Side-chain edits to a minibinder against a bacterial MOSC domain protein

The surface that this binder covers is made up of a helix rich in polar side chains, the loop that follows it, and neighbouring stretches of strand and loop. It belongs to a bacterial MOSC domain-containing protein, of which the sequence below may represent a single domain. The binder is a minibinder of 74 residues in three helices.

Target sequence: MHSSSGQIIQINISDGGTPKRPISEAQITPDGLIGDRQRNLKYHGGPERAVCLWSAEIIQTLQNEGHRIEAGSAGENITVAGLVWEQLVPDVQLQLGDTVRLLITDYAAPCRHISRYFSDRRYSRINQKHHPGISRLYARVLAPGTISVGNNVRIV

Starting binder sequence: MSAEEEVEALKELQKELREAYRRVAAEYERRGGRSPELKRLMERILKAQSRALLRIVQLGGPEEAPEFMRRFNR

In silico complex, binder last:
């Protein structure tokens, strides 16, 4: 298993809510995924938060704990398997497929709208402050392009 | 074995791994959360789940990936 290399297992978009729903490929621009709309542009979105990423392994851990959460439930755009999530901190860059480059900018704080996916309703389970290394990540787009499910994801 | 048959076998393995994880986690908690052996076993089960997931994606292509992420209870 390559800790610095993984794969896109799901790409998720919505018209402004959660859960985001799967699509097989997406065009990524500095403003995010074409076709995706964020719930509250005041607190979400913009170039520093253009793309949201999360770990398939963390989702599996939560499912094993009894939570009713799936890829896209918490609102991430790109669900990735095969990376050691603790290594993905702000300023780390990711290459997605052949053309797309992302820069991790910040951790994505959860909000109460996703509490329904947690069996105890405690969405702080995925807050970086309380549980380091579990949080979804925001990224800025350094190089745009098209991504598809199955594309390689590597730490640059 | 056909790709479709292998995907189905991997989905069944995922169900078995989930059940095994829950049993080990319950025993781990019953022992006060201090057994290094049970903790390591839970970590190995998670790794096996990840490998199965990646293989399913490899075999099923983009359209198969979302289905197995929805295998939730009831």
């Amino acid at each position: 298993m390559h800790s610095s290399s993984g794969q896109i297992i799901q790409i998720n978009i919505s018209d402004g809510g959660t859960p985001k729903r799967p699509i097989s490929e997406a065009q990524i621009t500095p403003d995010g995924l074409i076709g995706d709309r964020q719930r509250n542009l005041k607190y979400h979105g913009g170039p520093e938060r253009a793309v949201c990423l999360w770990s398939a392994e963390i989702i599996q851990t939560l499912q094993n704990e009894g939570h009713r959460i799936e890829a896209g439930s918490a609102g991430e755009n790109i669900t990735v398997a095969g990376l050691v999530w603790e290594q993905l901190v702000p300023d780390v860059q990711l290459q997605l497929g052949d053309t797309v480059r992302l820069l991790i900018t910040d951790y994505a704080a959860p909000c109460r709208h996703i509490s329904r996916y947690f069996s105890d309703r405690r969405y702080s389970r995925i807050n970086q402050k309380h549980h380091p290394g579990i949080s979804r990540l925001y990224a800025r787009v350094l190089a745009p392009g098209t991504i598809s499910v199955g594309n390689n994801v590597r730490i640059v | 074995m056909s790709a479709e048959e292998e995907v189905e076998a991997l989905k069944e393995l995922q169900k078995e791994l989930r059940e095994a994880y829950r049993r080990v986690a319950a025993e781990y908690e019953r022992r006060g959360g201090r057994s290094p052996e049970l903790k390591r076993l839970m970590e190995r089960i998670l790794k096996a789940q990840s490998r199965a997931l990646l293989r399913i994606v490899q075999l099923g292509g983009p359209e198969e990936a979302p289905e197995f992420m929805r295998r939730f209870n009831r």

All structures and effects described here come from computation, and none has been measured by experiment. Each design is made by editing the running best, initially the starting binder, and is then compared with it.

The first design is A3R/L46A/F72Y. Binder Leu46 rests against target Thr61, while the binder's Ala3 and Phe72 have no stable partner on the target. The variant is predicted to lose affinity and is set aside. It cannot be placed reliably on the target, so no new contacts are available to explain the loss or assign it to one edit.

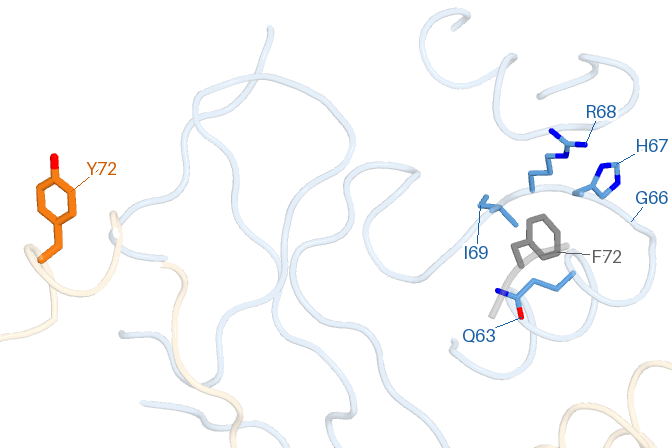
F72Y laid onto the earlier pose, with the old side chain in gray, the new one in orange, and target residues including Gln63, His67 and Arg68 in blue. The close-ups each come from a single predicted structure, whose polar contacts are dashed; the text goes by what most predictions agree on, which may be fewer bonds.

Consider M69D, which replaces a methionine of the binder's third helix that lies against target Ala71. Relative to the running best, predicted affinity is lowered. The aspartate only grazes target Glu70, and the binder shifts, losing the packing of Ser50 and Pro62 against target Glu57 and Val149. A short, charged side chain probably suits neither the nonpolar alanine nor the acidic residue beside it.

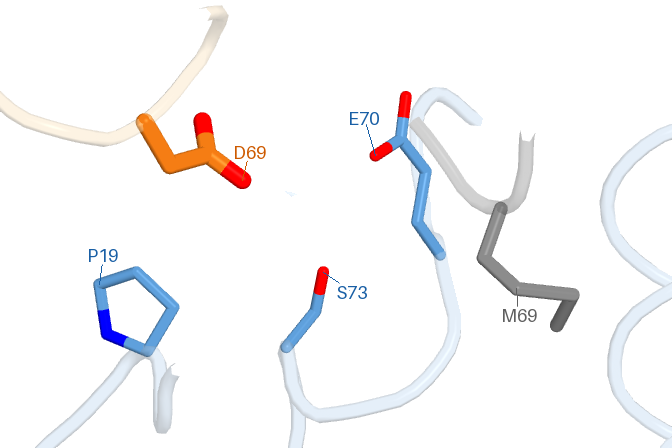
M69D near target Pro19, Glu70 and Ser73, with the old binder laid onto the new pose.

M69F replaces the same methionine, again starting from its contact with target Ala71. With this edit, the modelled binder holds the target far more firmly, and the design becomes the running best. In a shifted pose, the ring meets target Ile9, Ala56, Ile59, Glu70 and Ala71, and the residue's backbone hydrogen-bonds to target Gln63. Binder Ala65 also reaches target Ile9, and binder Leu46 and Phe68 reach target Gln60. The broad, rigid ring appears to fill a largely hydrophobic hollow that methionine only partly occupies.

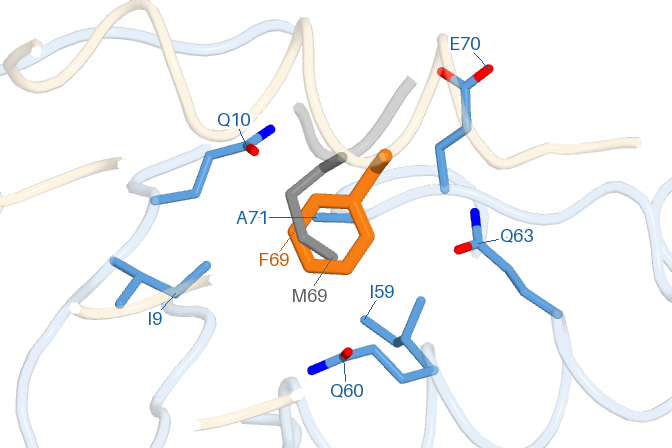
M69F among target Ile9, Ile59, Gln63, Glu70 and Ala71.

L46V shortens a leucine of the second helix that now lies against target Gln60 and Thr61. In predicted binding, the advantage goes to the variant, and the edit is carried forward. Valine sits against target Glu57 instead. Binder Leu53 and Leu54 gain contact with target Ile9, and binder Arg18 with target Asn64, although the Phe69 ring loses target Ile9 and Ala56. The smaller side chain may let the second helix settle more closely.

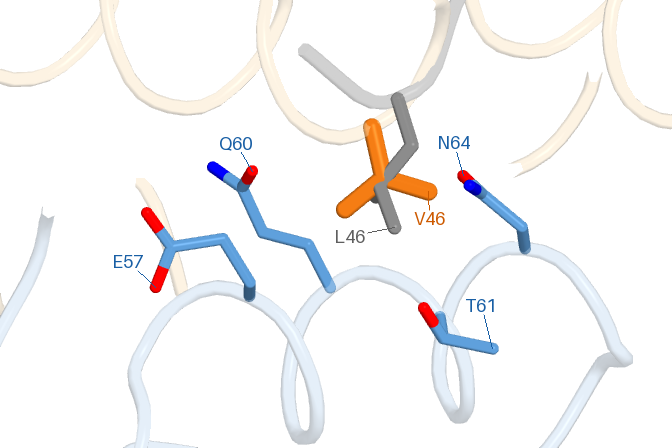
L46V beside target Glu57, Gln60, Thr61 and Asn64.

Q14N/L54I/F72G changes one residue in each helix. Binder Gln14 and Phe72 only brush target Gln60 and Gln63, respectively, whereas binder Leu54 lies across target Gln7, Ile9 and Ala81. The variant is expected to gain affinity, and all three edits enter the running best. Isoleucine keeps only the contact with target Ala81, and the other two positions remain marginal. Elsewhere, binder Gln49 gains a backbone hydrogen bond to target Gln60, and binder Phe69 recovers target Ala56. The benefit may therefore come from an adjustment in overall fit, but no single edit can be credited.

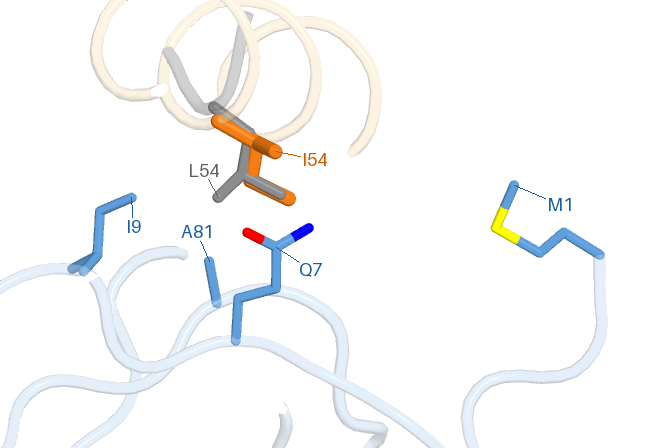
L54I near target Met1, Gln7, Ile9 and Ala81.

Consider next N14M/Q49S/L53P. Binder Asn14 grazes target Gln60, binder Gln49 hydrogen-bonds to target Gln60 and Asn64, and binder Leu53 rests on target Ile9. Computed affinity falls far below that of the running best, and no dependable bound arrangement emerges. Proline lacks a backbone amide hydrogen and may disrupt the second helix, while serine may be too short to reach target Asn64, though the effects cannot be separated.

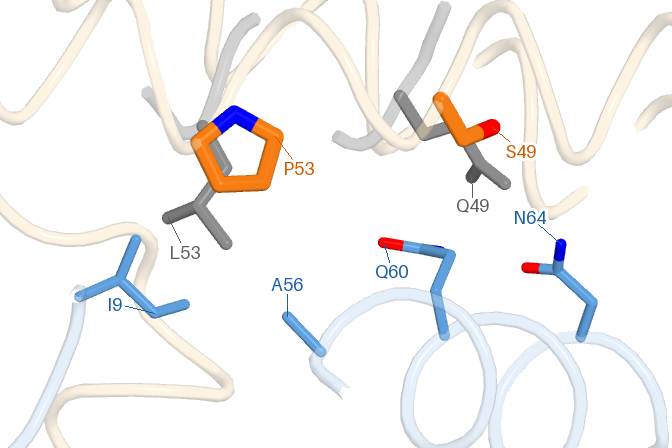
Q49S and L53P with target Ile9, Ala56, Gln60 and Asn64.

N14V alters only the asparagine that skims target Gln60. With this edit, the binder is predicted to hold the target about as firmly, and the running best stands. Valine makes no lasting contact, which suggests that the asparagine's light touch contributes little.

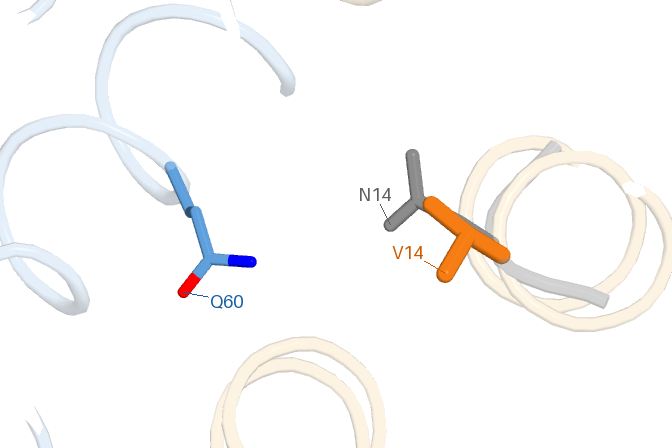
N14V near target Gln60.

F69V removes the ring that lies among target Ala56, Ile59, Glu70 and Ala71. The advantage in predicted binding stays with the running best. Valine makes only a glancing contact with target Gln63, and the binder moves, parting its Pro62, Ala65 and Pro66 from target Ser24, Ile9 and Gln10. Hydrophobic character alone seems insufficient when the side chain is too short to fill the hollow.

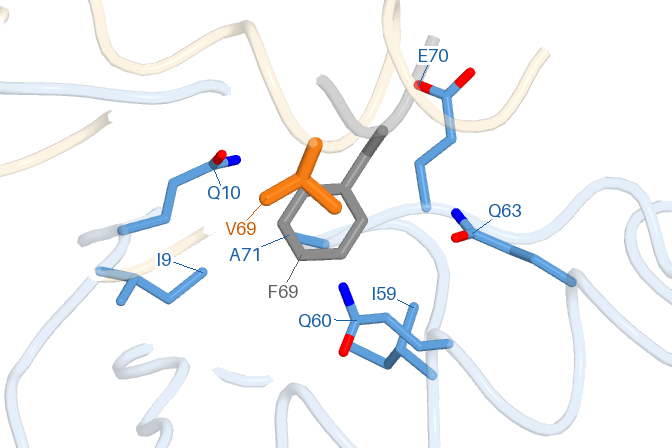
F69V among target Ile9, Ile59, Gln63, Glu70 and Ala71.

F69S exchanges the same ring, seated in the same hollow, for a small polar side chain. The variant is predicted to lose affinity. Serine scarcely reaches target Gln10, Glu70 and Ala71. The neighbouring binder Phe68 now meets target Ile9, Ala56 and Ile59, but binder Ala65 and Pro66 lose their packing. The adjacent ring apparently compensates only in part, and at a cost to the seating of the third helix.

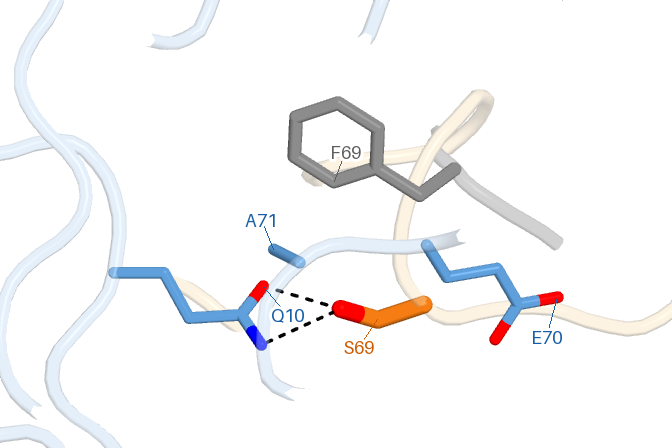
F69S near target Gln10, Glu70 and Ala71, with the old binder laid onto the new pose.

Consider I54R, at a position where isoleucine contacts target Ala81. Predicted affinity is neither appreciably raised nor lowered, and isoleucine is retained. Arginine lies along target Gln7 and Ala81 and hydrogen-bonds to the target's Gln7 and Ser5 backbone, while binder Val57 and Phe69 lose target Ile9 and Ala56, respectively. The new polar bonds must compete with water and may do no more than offset the lost packing.

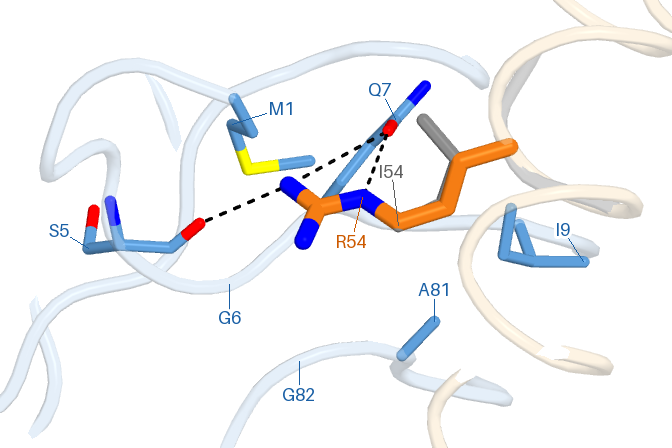
I54R with target Ser5, Gln7, Ile9 and Ala81.

L53F puts an aromatic ring in place of the leucine that rests on target Ile9. With it, the modelled binder holds the target less firmly. The ring still meets that isoleucine, but binder Val57 no longer does, binder Pro62 leaves target Ser24, and binder Gln49 loses its backbone bond to target Gln60. The added bulk probably props the surfaces apart.

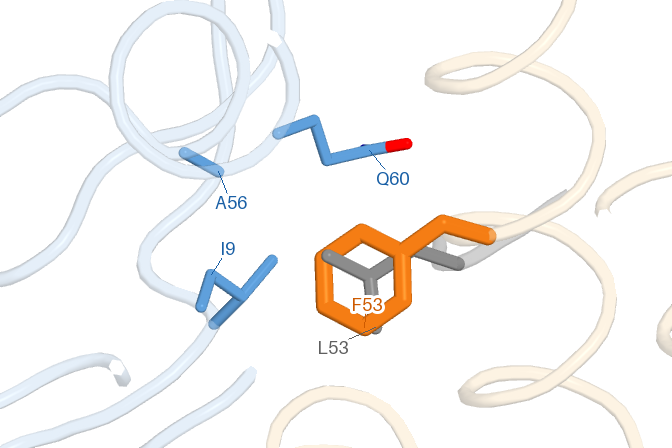
L53F beside target Ile9, Ala56 and Gln60.

V57L lengthens another binder side chain in contact with target Ile9. Against the running best, predicted binding is essentially a tie, and the edit is not kept. Leucine preserves the contact, while binder Phe69 trades target Ala56 for target Ile9. There seems to be room here for either aliphatic residue.

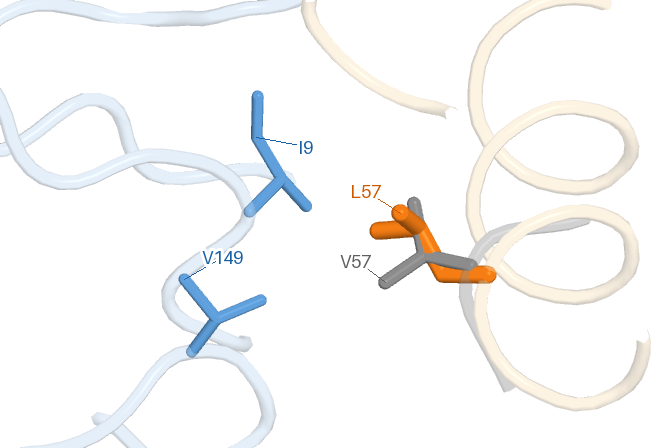
V57L near target Ile9 and Val149.

N73V replaces an asparagine that hydrogen-bonds to target Gln63, Glu70 and the backbone of Ile69, and that meets target Arg68 through both packing and a backbone hydrogen bond. The variant is expected to keep about the affinity of the running best, which remains unchanged. Valine preserves the interactions with target Arg68 and leans on target Glu70. The lost side-chain bonds may be worth little at this exposed helix end, or the new packing may make up for them.

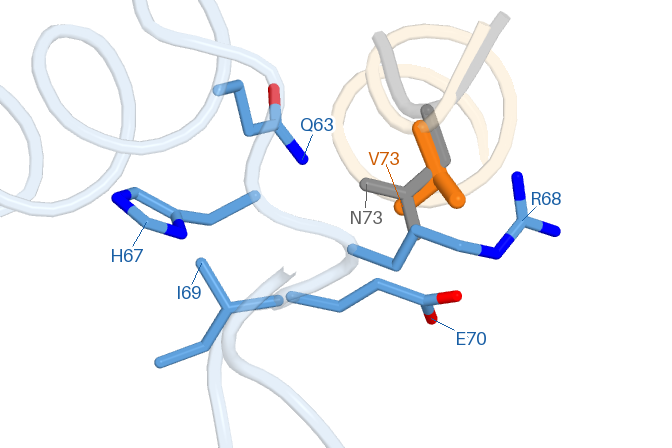
N73V with target Gln63, Arg68, Ile69 and Glu70.

Consider L41E/I54L/G72A. Binder Leu41 has no persistent contact, binder Ile54 touches target Ala81, and binder Gly72 just reaches target Gln63. Computed affinity is about level with the running best, and the edits are not adopted. Glutamate stays off the target, leucine adds target Gln7, and alanine remains marginal. Binder Arg18 loses its hydrogen bonds to target Gln63 and Asn64, and binder Phe68 leaves target Gln60, so these interactions seem either dispensable or compensated.

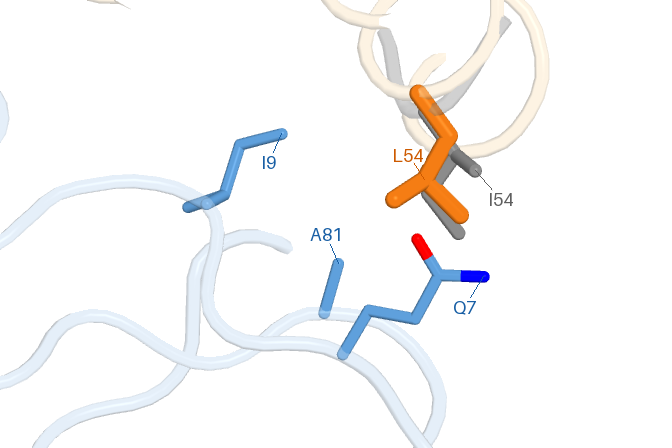
I54L beside target Gln7, Ile9 and Ala81.

R18S/P62L/F68H edits the first and third helices. Binder Arg18 lies against and hydrogen-bonds to target Gln63 and Asn64, binder Pro62 contacts target Ser24 and Val149, and binder Phe68 contacts target Gln60. With these edits, the binder is predicted to hold the target far less firmly. Serine keeps a bond to target Asn64, leucine merely brushes target Ile9, and histidine finds no stable partner. The binder also shifts, and its Arg22 loses the backbone of target Gln63. Disturbing separate parts of the interface at once is the likely cause, although each edit's share is unknown.

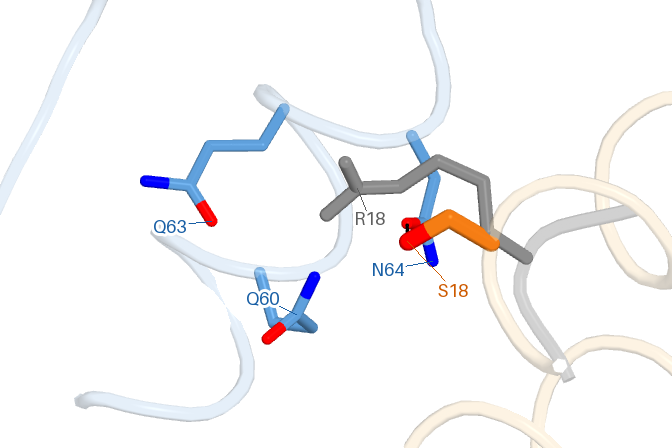
R18S near target Gln60, Gln63 and Asn64.

N14D introduces a negative charge where asparagine lightly touches target Gln60. The comparison of predicted binding ends in a tie, leaving the running best in place. Aspartate makes the same faint contact, consistent with a peripheral position where charge matters little.

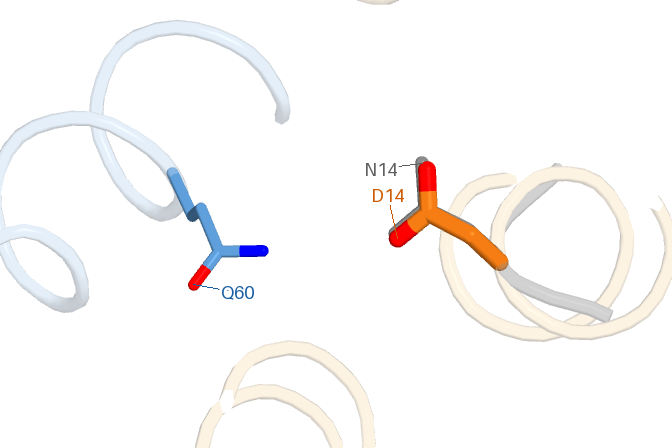
N14D near target Gln60.

A65I enlarges an alanine of the third helix that sits against target Ile9. The variant is expected to lose affinity. Despite its size, the new side chain only skims target Ile9 and Gln10, and binder Pro66, Phe68 and Phe69 lose target Gln10, Gln60 and Ala56, respectively. Alanine probably permits a close approach that a branched side chain obstructs.

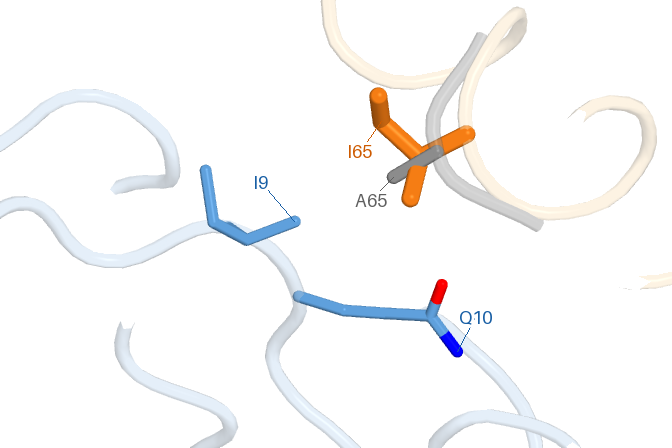
A65I beside target Ile9 and Gln10.

Consider M42K, which replaces a second-helix methionine with no regular target contact. Predicted affinity is neither raised nor lowered to any clear degree, and methionine stays. Lysine likewise finds no partner, presumably because the position lies outside the interface.

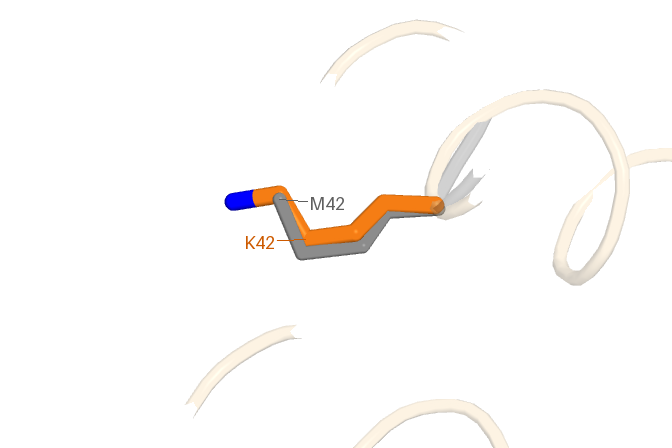
M42K, with no target residue close enough to be drawn.

R22L/R70H/N73I replaces three polar residues. Binder Arg22 hydrogen-bonds to the backbone of target Gln63 and Asn64, binder Arg70 lies against target Glu70, and binder Asn73 bonds to target Gln63 and the loop from Arg68 to Glu70. With these edits, the modelled binder holds the target far less firmly. Leucine hardly reaches target Asn64, isoleucine has no steady partner, and histidine meets target Pro19 and Pro22 while bonding to target Glu70. The altered pose also brings binder Glu43 near the like charge of target Glu86. Since valine is tolerated at position 73, the loss of one or both arginines is a plausible cause, but neither is tested alone.

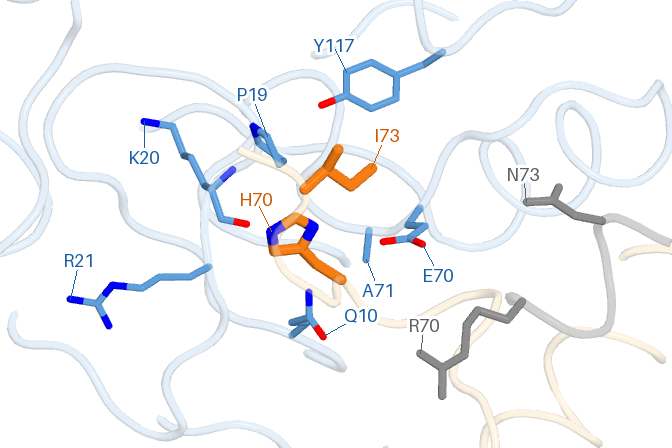
R70H and N73I near target Pro19, Glu70 and Ala71, with the old binder laid onto the new pose.

The best design overall is Q14N/L46V/L54I/M69F/F72G. It has a confidently modelled interface and is predicted to bind far better than the starting binder.

Final binder sequence: MSAEEEVEALKELNKELREAYRRVAAEYERRGGRSPELKRLMERIVKAQSRALIRIVQLGGPEEAPEFFRRGNR

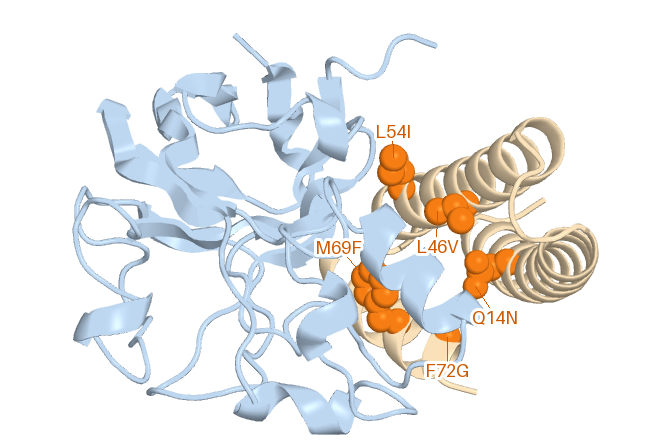
The whole final complex, with the target in pale blue, the binder in pale orange, and side chains that differ from the start as orange spheres.

The predictions favor, above all, a large hydrophobic ring at binder position 69, in the hollow formed by target Ala56, Ile59, Glu70 and Ala71. Phenylalanine there outperforms methionine, valine and serine, and aspartate falls below methionine. Around target Ile9 they favor closely fitted aliphatic side chains on the binder: alanine at 65, leucine at 53, and valine or leucine at 57. At binder position 46, facing the target helix, valine is preferred to leucine.

The polar side of the modelled interface joins binder Arg18, Arg22 and Gln49 to the target's Gln60, Gln63 and Asn64. The predictions favor keeping these binder residues, along with Pro62, Phe68 and Arg70, although the evidence for each comes only from combined edits. Binder positions 14, 41, 42, 54 and 73 accept quite different side chains, and glycine or alanine serves at 72. The changes to avoid are a small or acidic residue at 69, extra bulk at 53 or 65, the removal of several established contacts at once and, probably, proline within the second helix.